Researcher: The target is the PTS system transporter subunit IIABC from Bacillota, possibly a single domain of it: MKNKYEDVAQLIIDGLGGKDNIIDLTHCMTRLRFILKDEKKVNADKLKSIDKVVGVNSTSTQYQVIIGNEVGVVFNAIINKGINTTGDIKSDIKTKIKKIVF

The starting minibinder is: NYEGKISPELKEHLLELAENVEIIRKDGMATFKIIRELVSIAVGKHGAEGFIKSISVVYNKHRKEISKRTFELILAAYKEVVRRMQ

Modeller: Every structure and outcome here is a computer prediction, with nothing measured in a lab.

Researcher: What does Glu19→Asp, in the binder's first helix, do?

Modeller: It is predicted to bind more weakly than the start. Glu19 lies against the target's Arg31 and forms a salt bridge with it, while the Asp variant cannot be placed reliably on the target. Asp keeps the charge but is one carbon shorter, so reach may matter here.

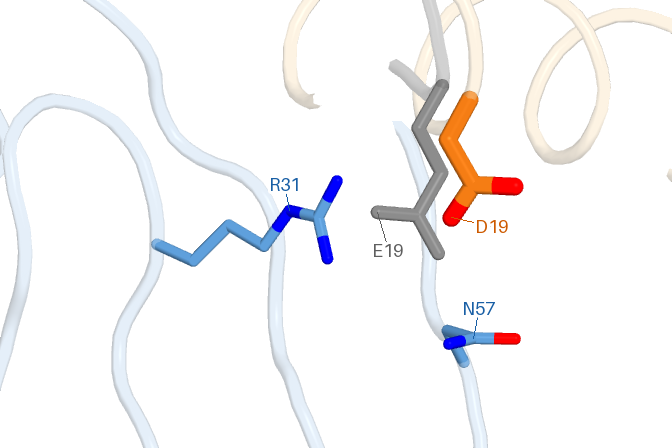
Glu19→Asp overlaid on the earlier pose, with the old side chain gray, the new one orange, and target residues Arg31 and Asn57 blue. Each close-up shows one of several predicted models, with close polar atoms joined by dashes; some don't hold up in repeat predictions, and the text doesn't count them.

Researcher: And Ile24→Asn, further along that helix?

Modeller: Computed binding goes down. Ile24 touches Val54 on a target strand, and with Asn the binder's position becomes uncertain. A polar amide is probably a poor partner for that hydrophobic side chain.

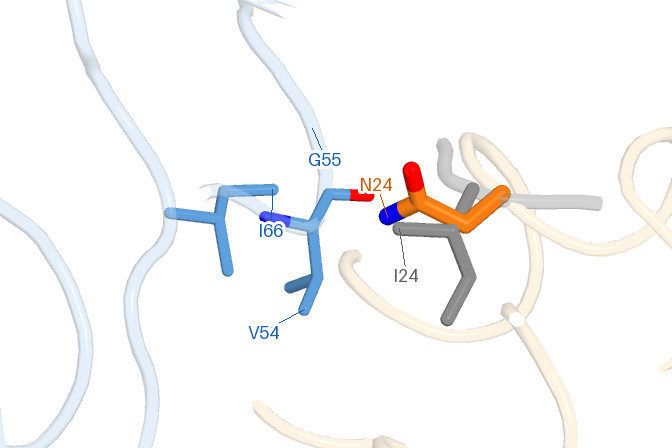
Ile24→Asn overlaid on the earlier pose, near target Val54, Gly55 and Ile66.

Researcher: How does Ile24→Val compare with the start?

Modeller: It also ranks lower, so the start remains the running best. No dependable arrangement emerges to show what becomes of the contact with target Val54. Val is hydrophobic and branched like Ile but one carbon smaller, which suggests that size counts too.

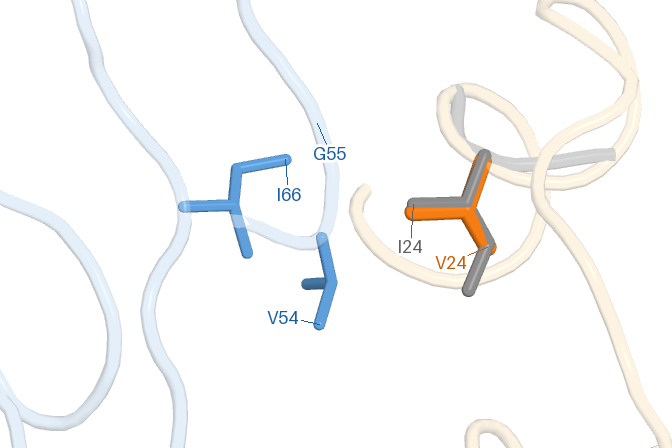
Ile24→Val with target Val54, Gly55 and Ile66.

Researcher: What about Asp27→Gln, toward the end of the first helix?

Modeller: This variant is predicted to bind more tightly and becomes the running best. Asp27 forms a salt bridge with Lys48 on a target helix. Gln gives that up, rests against Lys48 instead, and hydrogen-bonds to the backbone of target Val56. The longer, neutral amide can donate a hydrogen bond as well as accept one, which may suit the strand's backbone well enough to outweigh the lost charge pair.

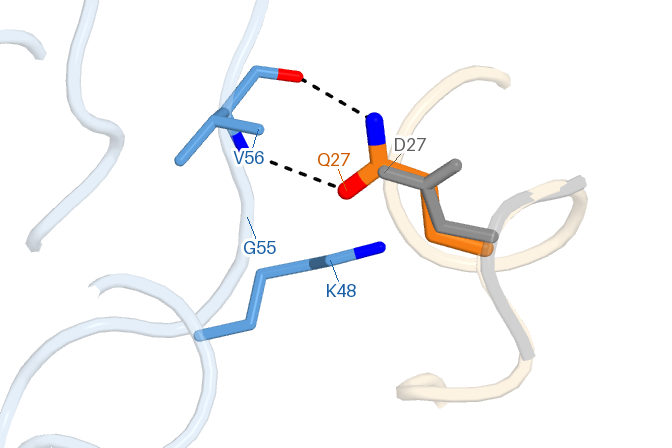
Asp27→Gln with target Lys48, Gly55 and Val56.

Researcher: With Gln27 carried forward, what comes of Ile23→Val in the same helix?

Modeller: It is a far poorer predicted binder, and Ile stays. Ile23 sits against two target strand residues, Asn57 and Ile66, whereas the Val variant has no trustworthy placement. Ile's extra carbon may be needed to span the two.

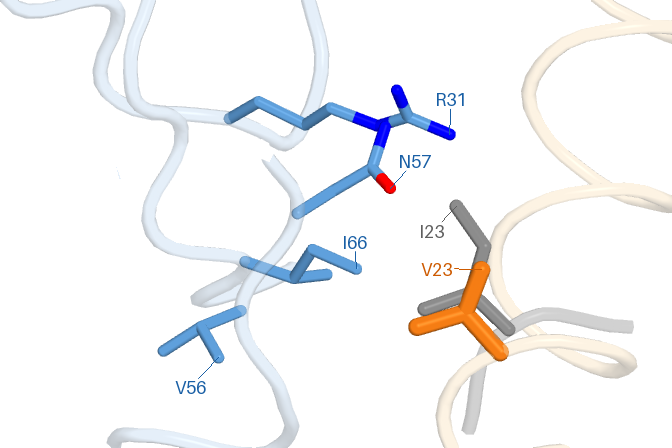
Ile23→Val with target Arg31, Val56, Asn57 and Ile66.

Researcher: In the binder's second helix, how does Ala42→Val fare?

Modeller: Computed binding goes up sharply, making this the running best. Ala42 makes no consistent contact with the target, but Val reaches Met29 in a target loop. The binder's Glu16 and Ile41 also gain contact with that methionine, and Gln27 settles against target Val56, while Glu16 loses a salt bridge to target Arg33. The larger side chain plausibly helps enclose the methionine, though the shifts elsewhere may contribute.

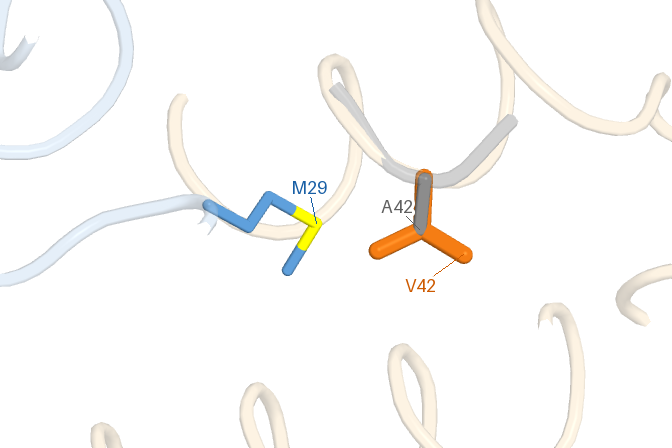
Ala42→Val beside target Met29.

Researcher: On the design with Gln27 and Val42, what does Gln27→Met do?

Modeller: By the model, it is much less likely to bind. Gln27 touches target Lys48 and Val56 and hydrogen-bonds to the Val56 backbone. Met has similar length but no amide, so losing that bond is a possible cause, although the variant's complex is too uncertain to inspect.

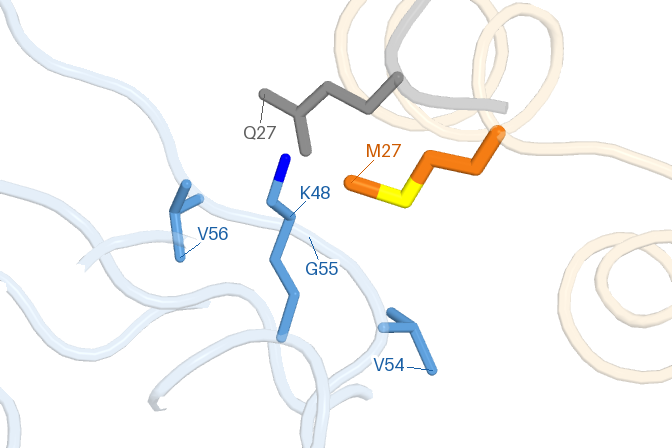
Gln27→Met overlaid on the earlier pose, near target Lys48, Val54, Gly55 and Val56.

Researcher: And Gln27→Trp?

Modeller: That ranks far lower too, so Gln is kept. Trp still lies against target Lys48 and Val56, but the backbone hydrogen bond is gone. Covering those residues seems insufficient without a well-placed polar group, and the ring's bulk may add to the cost.

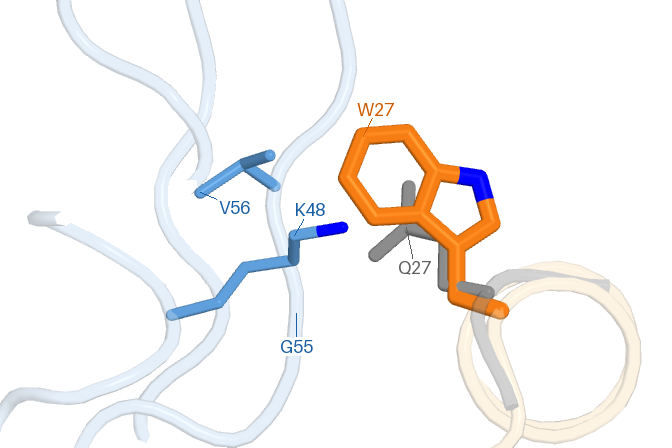
Gln27→Trp with target Lys48, Gly55 and Val56.

Researcher: What happens with Ala18→Leu, in the first helix?

Modeller: It is a far better predicted binder, and Leu18 joins the running best. Neither Ala nor Leu keeps any regular contact with the target, so the contacts do not explain the gain. Leu might fill space within the binder and steady its helices, but that is conjecture.

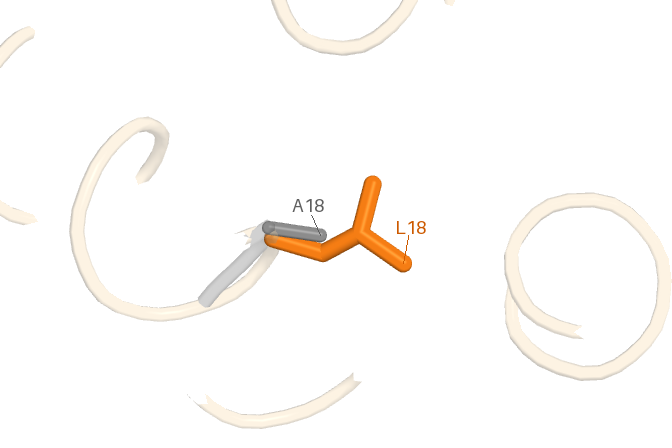
Ala18→Leu, with no target residue close enough to be drawn.

Researcher: With Leu18 in place, how does His13→Met, earlier in that helix, turn out?

Modeller: Computed binding drops steeply, and the edit is left behind. His13 leans on target Met29, and after the swap the model cannot settle where the binder sits. One methionine might seem a natural partner for another, but the flat, rigid ring of His may fit here better than a flexible chain.

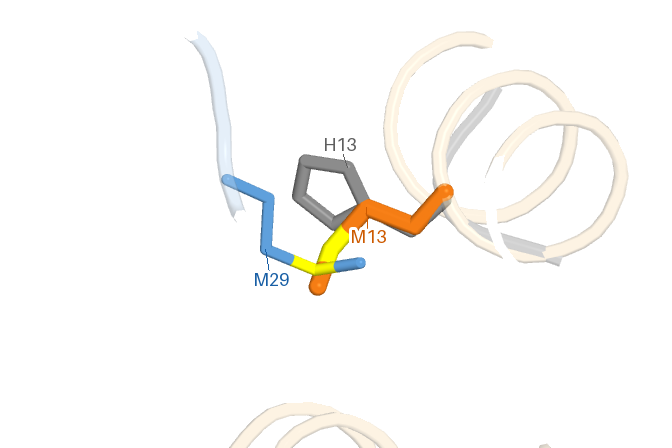
His13→Met overlaid on the earlier pose, beside target Met29.

Researcher: What about Ile41→Met, in the second helix?

Modeller: Predicted binding is about the same, so Ile41 stays. Ile touches the target's loop residues Met29, Gly68 and Asn69. Met keeps those and adds target Thr30, while the binder's Glu16 loses contact with target Met29. The gain and loss may offset each other.

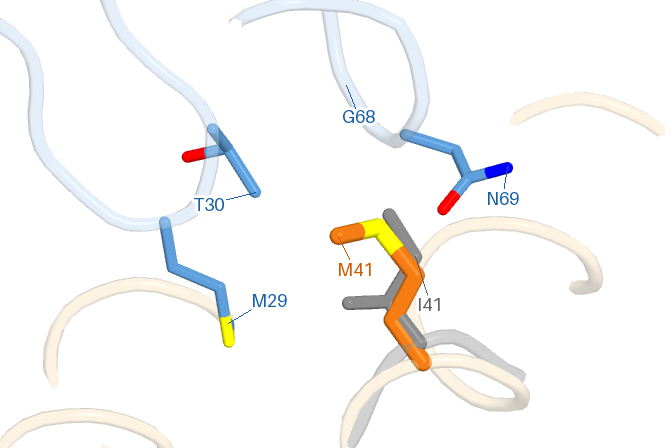
Ile41→Met with target Met29, Thr30, Gly68 and Asn69.

Researcher: How does the trial of Asn20→Asp, in the first helix, go?

Modeller: It ranks about level with the running best, which keeps Asn. Asn20 hydrogen-bonds to target Thr30 and Arg31 and touches Ile66. Asp, nearly the same shape, preserves the Thr30 and Ile66 contacts and pairs with Arg31 through a salt bridge. The cost of pulling water away from a charged group may cancel the added attraction.

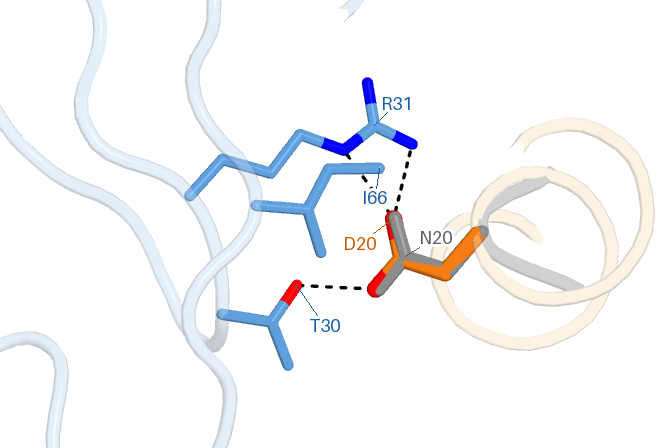
Asn20→Asp with target Thr30, Arg31 and Ile66.

Researcher: And Ile41→Gln?

Modeller: Computed binding is essentially unchanged, and the edit is not carried forward. Gln still touches target Met29 and Asn69 and adds a hydrogen bond to that methionine's backbone. It loses target Gly68, and the binder's Glu16 again parts from the methionine. With Ile, Met and Gln ranking alike, this position appears to accept varied chemistry.

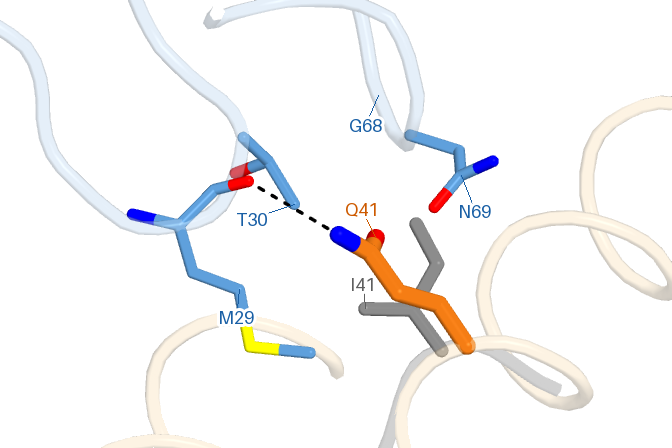
Ile41→Gln with target Met29, Thr30, Gly68 and Asn69.

Researcher: What does Gln27→Met do now that the binder carries Leu18?

Modeller: Once more it is predicted to bind far more weakly. Gln's contacts with target Lys48 and Val56, including the backbone hydrogen bond, give way to a poorly defined complex. Whatever Leu18 contributes, it does not seem to make the amide dispensable.

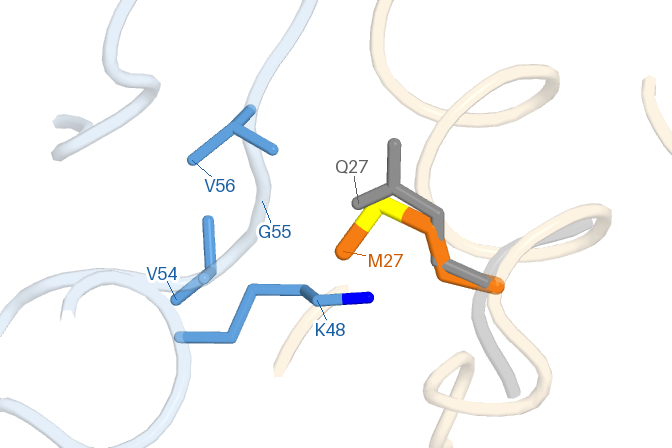
Gln27→Met overlaid on the earlier pose, with target Lys48, Val54, Gly55 and Val56.

Researcher: How does Ile24→Thr fare?

Modeller: It ranks far below the running best. Thr trades Ile's hydrophobic contact with target Val54 for a hydrogen bond to that residue's backbone, and the binder's Val42 loses touch with target Met29. The new bond apparently does not repay those losses. Together with Asn and Val, this points to a need for hydrophobic bulk at position 24.

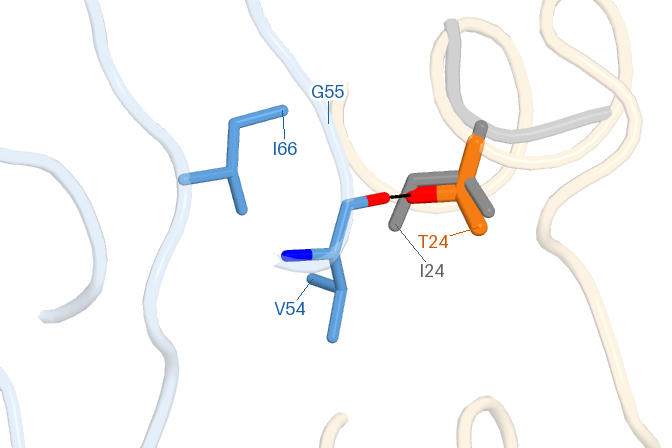
Ile24→Thr with target Val54, Gly55 and Ile66.

Researcher: And Glu19→Ile?

Modeller: The model makes it far less likely to bind, so Glu stays. Ile cannot form Glu19's salt bridge to target Arg31, and the variant has no reliable docked position. Since Asp also ranks lower in its own trial, the position probably needs both charge and length.

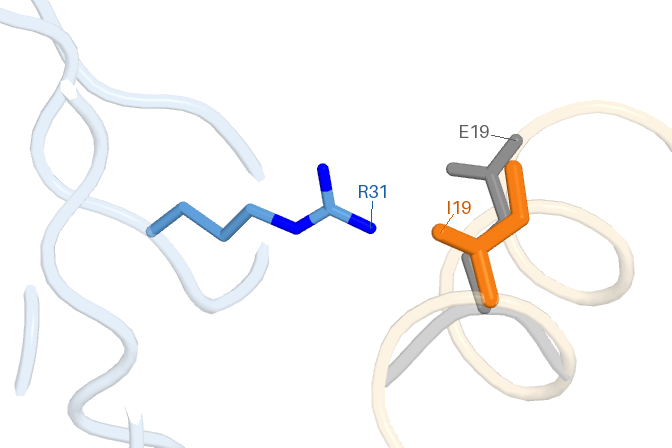
Glu19→Ile overlaid on the earlier pose, beside target Arg31.

Researcher: Which design ranks highest overall?

Modeller: The one carrying Asp27→Gln, Ala42→Val and Ala18→Leu. It is a far better predicted binder than the start, and its interface is modelled with confidence. Its sequence is: NYEGKISPELKEHLLELLENVEIIRKQGMATFKIIRELVSIVVGKHGAEGFIKSISVVYNKHRKEISKRTFELILAAYKEVVRRMQ

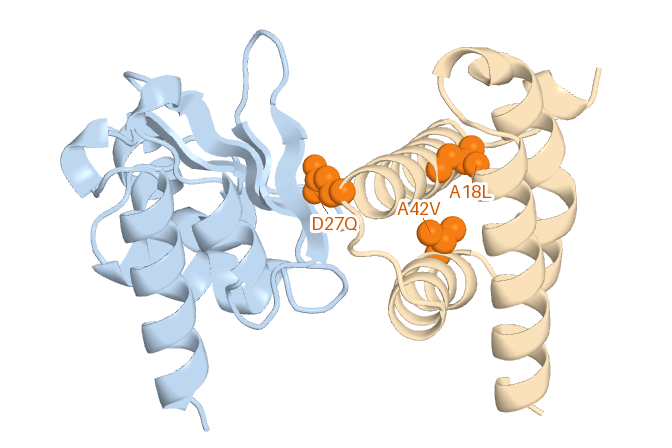
The whole final complex, with the target pale blue, the binder pale orange, and the edited side chains Leu18, Gln27 and Val42 as orange spheres.

Researcher: What does this target want from a binder?

Modeller: The predictions favor a binder that surrounds the target's Met29, here with His13, Glu16, Ile41 and Val42. Val is much preferred to Ala at 42, while position 41 takes Ile, Met or Gln about equally. Alongside, they favor polar partners for target Thr30 and Arg31: Glu16 hydrogen-bonding to the threonine, a long acidic Glu19 pairing with the arginine, and Asn or Asp at 20 engaging both.

Over the target's strands, they favor full-sized hydrophobic side chains, with Ile23 against Asn57 and Ile66, and Ile24 against Val54. The binder's Ile34 and its own Met29 also touch Val54, though like Glu16 they are never varied. Gln suits position 27, apparently because it bonds to the backbone of target Val56, and Leu is favored over Ala at 18 without touching the target.

The predictions argue against shortening Glu19, Ile23 or Ile24, removing the charge at 19, putting a small polar residue at 24, replacing His13 with Met, or exchanging the amide at 27 for a hydrophobic side chain.